# Reshaping a two-helix minibinder against Spiroplasma thioredoxin

A tryptophan stands at one end of the binding site on Spiroplasma thioredoxin, just ahead of the two cysteines typical of this family of redox proteins. The binder examined here was a 75-residue miniprotein that met this site with two helices. All structures and outcomes below came from computation, and none was measured at the bench.

Target sequence: MSNILKVSKNDELDKAIQENKYVVLDFYADWCGPCKALAPVIQDVSKELDDVTFIKIDVDHAEELKNLFKISSIPTLVYFKNGQEVNKTFGFIPKPTLLNNVNNLKSDNK

Starting binder: SERLRRMFERYDRIAAILYDAQKRLYKRKKELKREGKEGSEEYKRVKRLMAIVFNLQMITFQILNTLYDLINAAD

Backbone model:
């Protein structure tokens, strides 16, 4: 149904990023209000786009990944194409914005 | 563009401060709830502070996204 994974370890994350053409990381925590608002937006987009893999990373249970990506605020979305980071957004974004960002990943030339 | 990157760094530090503040306030709110103090003045103050931090986070996010986009367009 949805392509949403939960990851807490670096090797697990690296594998997912390399094996999937379009990946969006969502760094979040349970205490984060804007993160709670973003979760249903991600759910909706994941149901509409079956070729994008969303990876949720709980910063309270994935300290290594939080530090590796130098996450200073949440939610933070990190966008990957063919294993390479190509975009980043900070804080809550509404569904039309997330759709636009993901569709820009697929447009190949930016 | 060195100016834009310095500005991004400044707001990124503000975001980190707000992140830590929200985390501590949430923790304090949970503690007060566990102690049965949801009606206390301290609990009301913590909730009010969490709302203020939330609003500052939203402003900071807008600034960071704008700066990120401007920096990348200049490159």
């Amino acid at each position: 149904m949805s392509n949403i994974l939960k990851v807490s370890k670096n090797d697990e994350l690296d594998k997912a990023i390399q094996e999937n053409k379009y990946v969006v990381l969502d760094f979040y925590a349970d205490w984060c209000g804007p993160c709670k608002a973003l979760a249903p937006v991600i759910q909706d987009v994941s149901k509409e786009l079956d070729d994008v893999t969303f990876i949720k990373i709980d910063v309270d249970h994935a300290e290594e990944l939080k530090n590796l990506f130098k996450i200073s605020s949440i939610p933070t979305l990190v966008y990957f194409k063919n294993g390479q980071e190509v975009n980043k957004t900070f804080g809550f974004i509404p569904k039309p914005t997330l759709l636009n960002n993901v569709n820009n990943l697929k447009s190949d030339n930016k | 563009s060195e100016r834009l990157r310095r500005m991004f760094e400044r707001y990124d530090r503000i975001a980190a401060i707000l992140y830590d503040a929200q985390k501590r306030l949430y923790k304090r709110k949970k503690e007060l709830k566990r102690e049965g103090k949801e009606g206390s003045e301290e609990y009301k103050r913590v909730k009010r502070l969490m709302a203020i931090v939330f609003n500052l986070q939203m402003i900071t996010f807008q600034i960071l996204n704008t700066l990120y986009d401007l920096i990348n367009a200049a490159d």

Initially, the binder's first helix surrounded the target's Trp31 with Tyr19, Gln22, Lys23 and Tyr26. Its second helix ran from the target's Pro34 to the strand carrying Phe90. Each round changed the binder alone and was compared with the parent, the best design up to that point.

## Round 1: tyrosine in place of Phe8, tryptophan in place of Lys23, valine in place of Tyr68

Predicted binding was greatly reduced, and the variant could not be placed reliably. In the parent, Phe8 and Tyr68 lay against the target's Phe90, and Lys23 formed a salt bridge with its Asp60. Tryptophan cannot supply that charge and valine lacks tyrosine's reach, but no single change could be blamed.

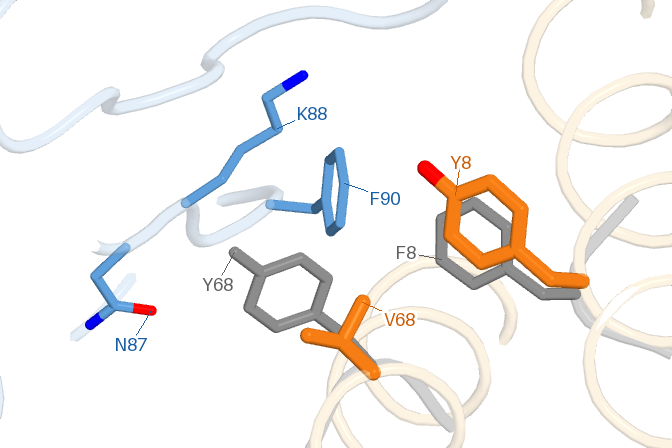
Valine in place of Tyr68 and tyrosine in place of Phe8, with old side chains gray, new ones orange and the target's Asn87, Lys88 and Phe90 blue. Dashes in these pictures mark polar contacts in a single prediction; the text counts only contacts that most of the models share.

## Round 2: tyrosine in place of Lys23, phenylalanine in place of Leu64

This pair was far inferior by the score and yielded no dependable model of the complex. Lys23 had done two jobs, resting against the target's Trp31 while pairing with its Asp60. Losing that charge, or crowding the target's Phe90 with a ring at position 64, could have been responsible.

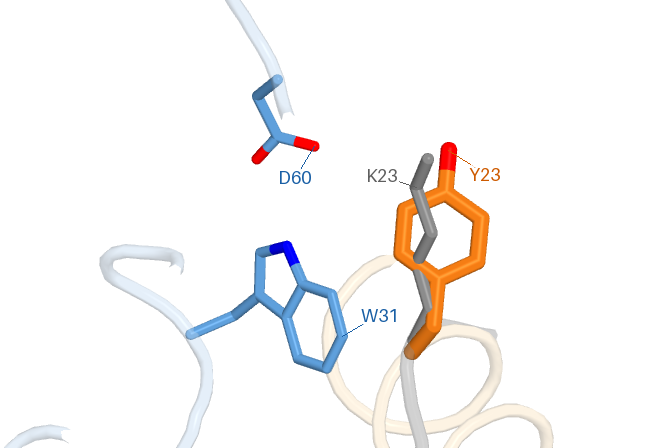
Tyrosine in place of Lys23, beside the target's Trp31 and Asp60.

## Round 3: valine in place of Leu64

Predicted affinity was lower. Valine still touched the target's Phe90, and new contacts appeared with its Gly33, Ser72 and Thr89. However, the Lys23 salt bridge disappeared, as did Tyr68's hydrogen bond to the backbone of the target's Lys88. The shorter, branched side chain may have shifted how the binder sat.

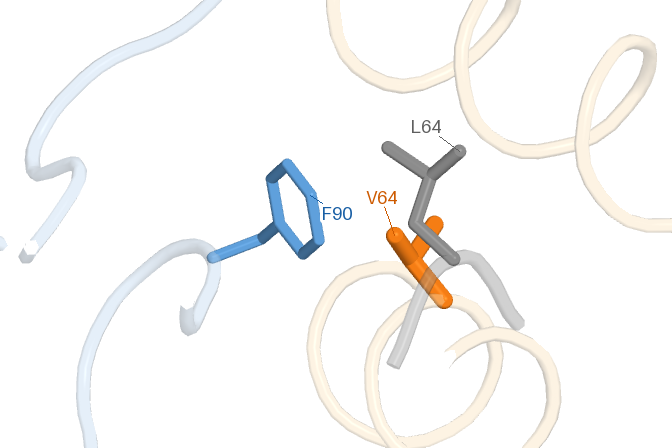
Valine in place of Leu64, beside the target's Phe90.

## Round 4: leucine in place of Tyr26, glycine in place of Tyr68

The modelled interface deteriorated sharply, leaving no trustworthy pose. The two rings had occupied opposite ends of the site, Tyr26 on the target's Trp31 and Tyr68 across its Asn87, Lys88 and Phe90. Glycine offers no side chain for packing and also tends to weaken helices.

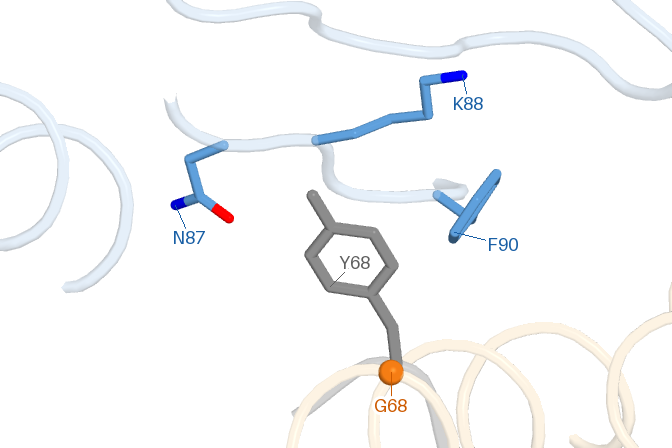
Glycine in place of Tyr68, near the target's Asn87, Lys88 and Phe90.

## Round 5: asparagine in place of Lys23, phenylalanine in place of Leu64

These changes were predicted to destabilize the complex severely, and its arrangement became uncertain. Short, neutral asparagine cannot form lysine's salt bridge to the target's Asp60. Because Phe64 was also present in round 2, the two positions' effects remained entangled.

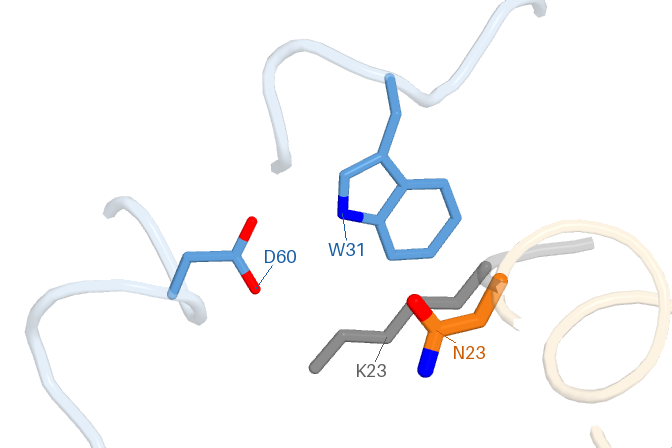
Asparagine in place of Lys23, beside the target's Trp31 and Asp60.

## Round 6: serine in place of Gln22

Predicted binding improved, and this variant became the parent. Glutamine had leaned on the target's Trp31, whereas serine only grazed it, and Tyr68's backbone hydrogen bond dropped out of the model. The contacts did not explain the gain, though a smaller residue may have eased crowding around the tryptophan.

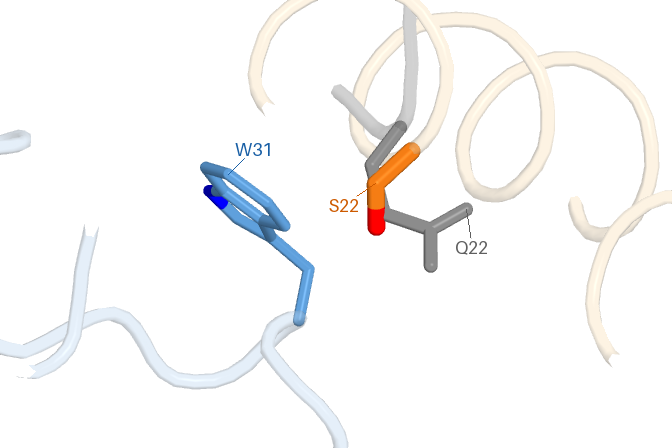
Serine in place of Gln22, near the target's Trp31.

## Round 7: glutamine in place of Asp12, isoleucine in place of Leu64

Predicted affinity fell a long way. Asp12 had hydrogen-bonded to the target's Ser72, but glutamine merely brushed its Phe90. Isoleucine kept the contact with that ring, yet the Lys23 salt bridge was lost, as with valine earlier. This hinted that branching close to the backbone at position 64 unsettled the fit.

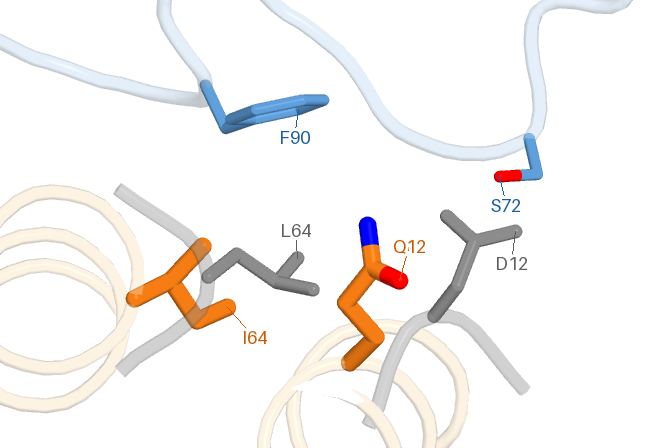
Glutamine in place of Asp12 and isoleucine in place of Leu64, with the target's Ser72 and Phe90.

## Round 8: histidine in place of Asp12, leucine in place of Tyr26, arginine in place of Asn65

The variant was far inferior by the score, with no credible placement on the target. It replaced a contact with the target's Trp31 and two compact hydrogen-bonding residues: Asp12, paired with the target's Ser72, and Asn65, paired with its Phe90 backbone. Bulkier substitutes may have fitted neither geometry.

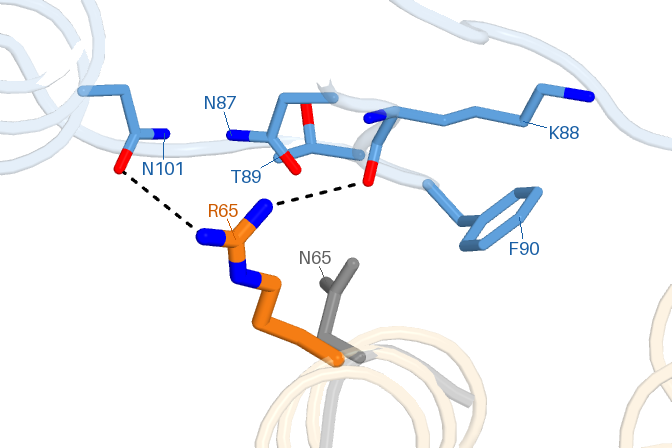
Arginine in place of Asn65, with the target's Asn87, Lys88, Thr89, Phe90 and Asn101.

## Round 9: tryptophan in place of Asn65

This single change greatly reduced predicted binding, and no reliable pose emerged. Asparagine had both nestled against the target's Phe90 and hydrogen-bonded to its backbone. A small amide suits the exposed edge of a strand, and a large indole probably could not fit there.

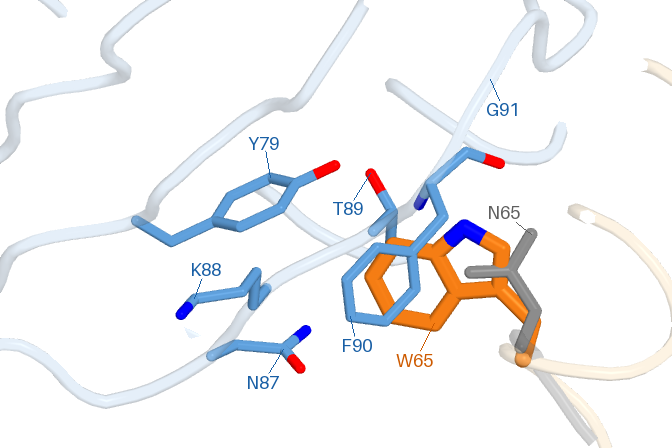
Tryptophan in place of Asn65, overlaid on the parent's pose with the target's Tyr79 and Asn87 through Gly91.

## Round 10: lysine in place of Phe8

The modelled interface deteriorated. Lysine still reached the target's Phe90, but Asp12, one helical turn away, lost its hydrogen bond to the target's Ser72. A flexible, charged chain was probably a poorer partner for that ring than another aromatic.

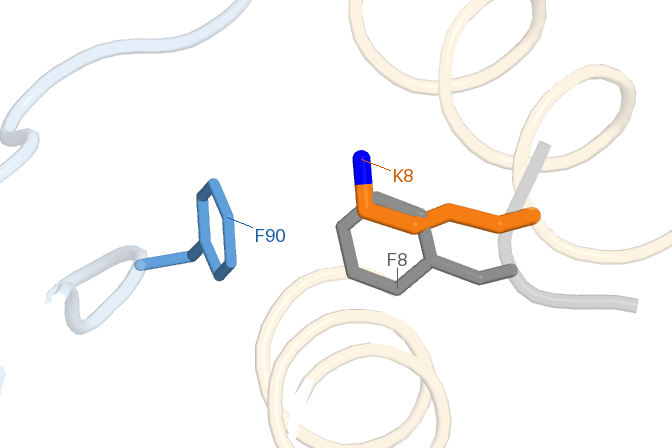
Lysine in place of Phe8, beside the target's Phe90.

## Round 11: tyrosine in place of Asn65

Predicted affinity was much lower, and the binder's position was unresolved. Tyrosine can hydrogen-bond, but its hydroxyl lies much farther out than asparagine's amide. Together with round 9, this suggested that reaching the target's Phe90 backbone called for a compact polar group.

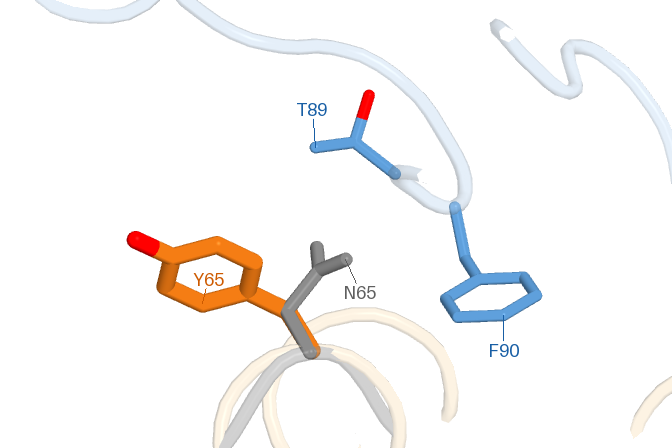
Tyrosine in place of Asn65, overlaid on the parent's pose with the target's Thr89 and Phe90.

## Round 12: tyrosine in place of Phe54, histidine in place of Phe61

The pair was predicted to stabilize the complex and was carried forward. Tyr54 stayed on the target's Pro34. Phe61 had touched the target's Pro34, Phe90 and Gly91; histidine kept the last two and both packed against and hydrogen-bonded to its Ser73. A polar ring plausibly suited this partly polar surface, although Met58 lost contact with the target's Phe92.

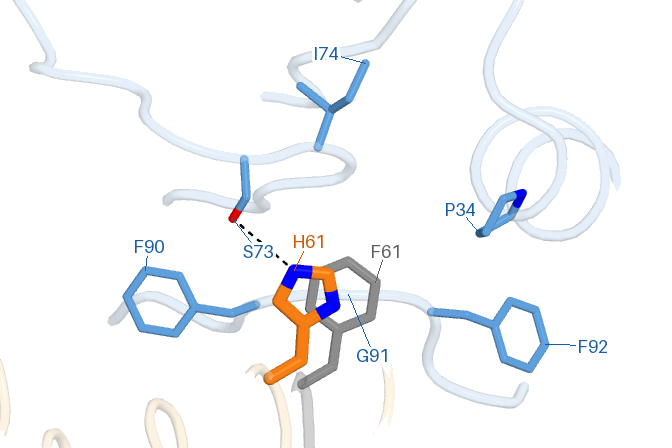
Histidine in place of Phe61, among the target's Pro34, Ser73, Ile74, Phe90, Gly91 and Phe92.

## Round 13: phenylalanine in place of Tyr54

Predicted binding was essentially unchanged, so the parent kept Tyr54. Either ring covered the target's Pro34. Since the hydroxyl seemed dispensable, this reversal pointed to His61 as the source of the previous gain.

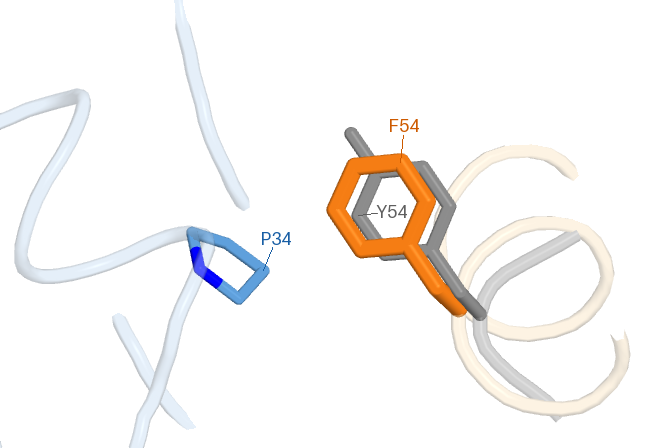
Phenylalanine in place of Tyr54, beside the target's Pro34.

## Round 14: valine in place of Phe8, alanine in place of Tyr26

The result was inferior by the score. Valine made no lasting contact where Phe8 had met the target's Phe90, and Tyr68 slipped off the target's Lys88. Alanine still touched the target's Trp31, so the loss at position 8 was a plausible, though unproven, cause.

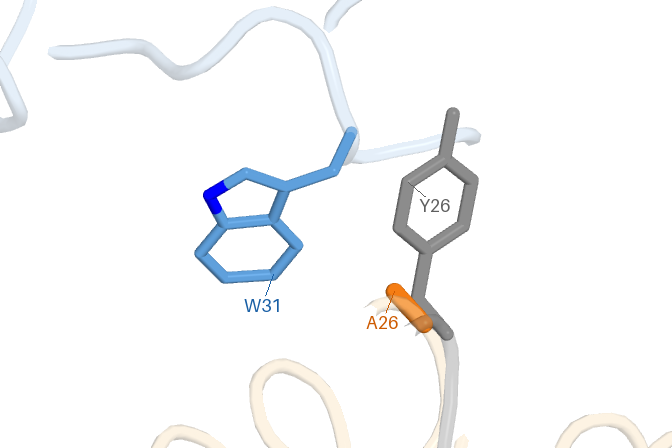
Alanine in place of Tyr26, beside the target's Trp31.

## Round 15: arginine in place of Met7

Predicted affinity stayed about level, and the change was not kept. Neither side chain held a steady contact with the target, which probably explained why adding a charge mattered so little.

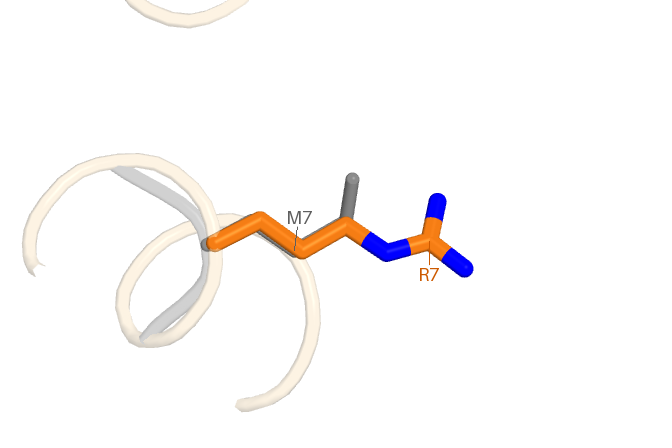
Arginine in place of Met7, with no target residue near enough to draw.

## Round 16: arginine in place of Lys23, tyrosine in place of Leu64, asparagine in place of Tyr68

The modelled interface deteriorated badly, with no convincing pose remaining. Arginine preserved the positive charge that had faced the target's Asp60. Suspicion therefore leaned toward the other changes, which added bulk at one contact with the target's Phe90 and removed a ring at another.

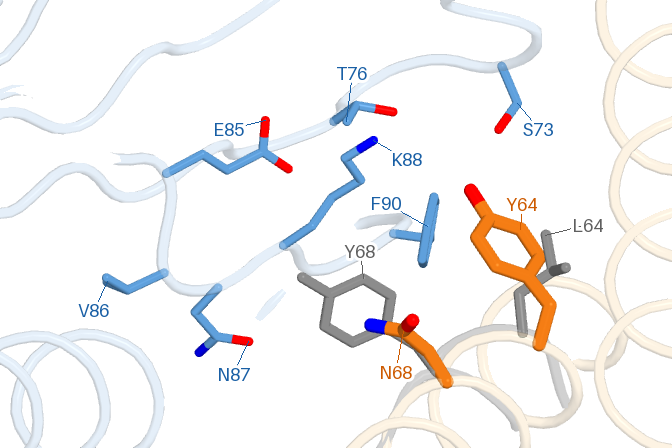
Asparagine in place of Tyr68 and tyrosine in place of Leu64, overlaid on the parent's pose near the target's Asn87, Lys88 and Phe90.

## Round 17: valine in place of Tyr19, phenylalanine in place of Tyr54, glutamate in place of Gln57

Predicted affinity was higher, and all three changes were kept. Valine retained Tyr19's contacts with the target's Trp31 and Ser73 but gave up its Ile74. Phe54 covered the target's Gly33 as well as Pro34, and Glu57 reached that proline, where glutamine had made no steady contact. Met58 also regained the target's Phe92. Trimming position 19 may have let the helices settle closer, but its effect was not isolated.

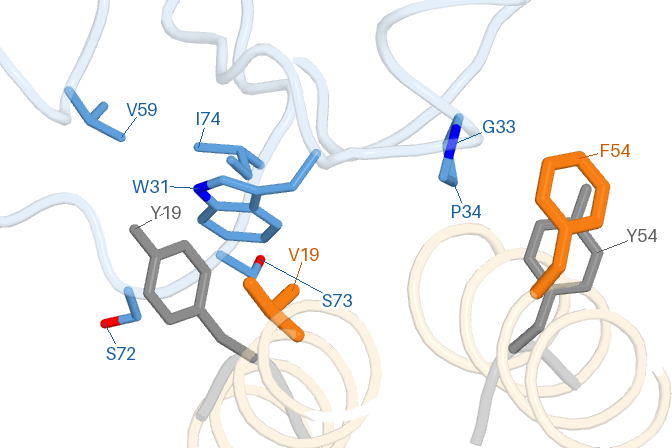
Valine in place of Tyr19 and phenylalanine in place of Tyr54, with target residues including Trp31, Gly33, Pro34, Ser73 and Ile74.

## The final design and what the target wants

The best design came from round 17 and differed from the start by Val19, Ser22, Glu57 and His61. It was far superior to the start by the score, and its interface was modelled with confidence.

Final binder: SERLRRMFERYDRIAAILVDASKRLYKRKKELKREGKEGSEEYKRVKRLMAIVFNLEMITHQILNTLYDLINAAD

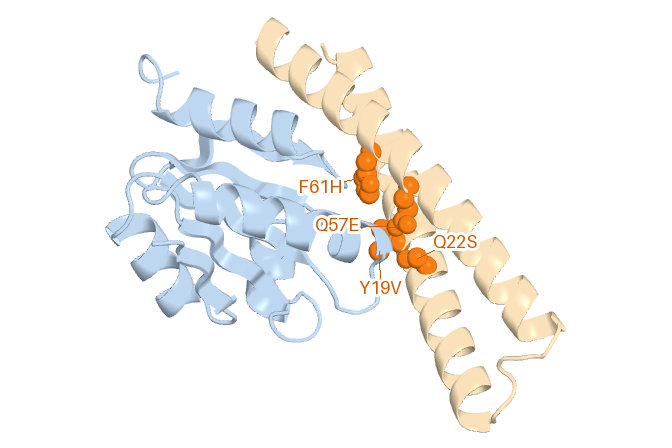
The final complex, with the target pale blue, the binder pale orange and side chains that differ from the start as orange spheres.

The predictions favored surrounding the target's Phe90 with aromatics at binder positions 8 and 68 and leucine at 64. They also favored precisely placed polar groups: Asn65 for the target's Phe90 backbone, His61 for its Ser73 and, less certainly, Asp12 for its Ser72.

Around the target's Trp31, the preferred design combined small residues at 19 and 22 with Tyr26 and Lys23, which also paired with the target's Asp60. Lys23, Tyr26, Tyr68 and Asp12 were only changed in combinations, so their individual importance remained an inference. Over the target's Pro34, either phenylalanine or tyrosine served at 54, joined in the final design by Glu57.

The predictions argued most clearly against large aromatics at 65, valine at 64 and lysine at 8. Every variant with a ring at 64, or without Lys23 or Tyr68, also fared much worse in the models.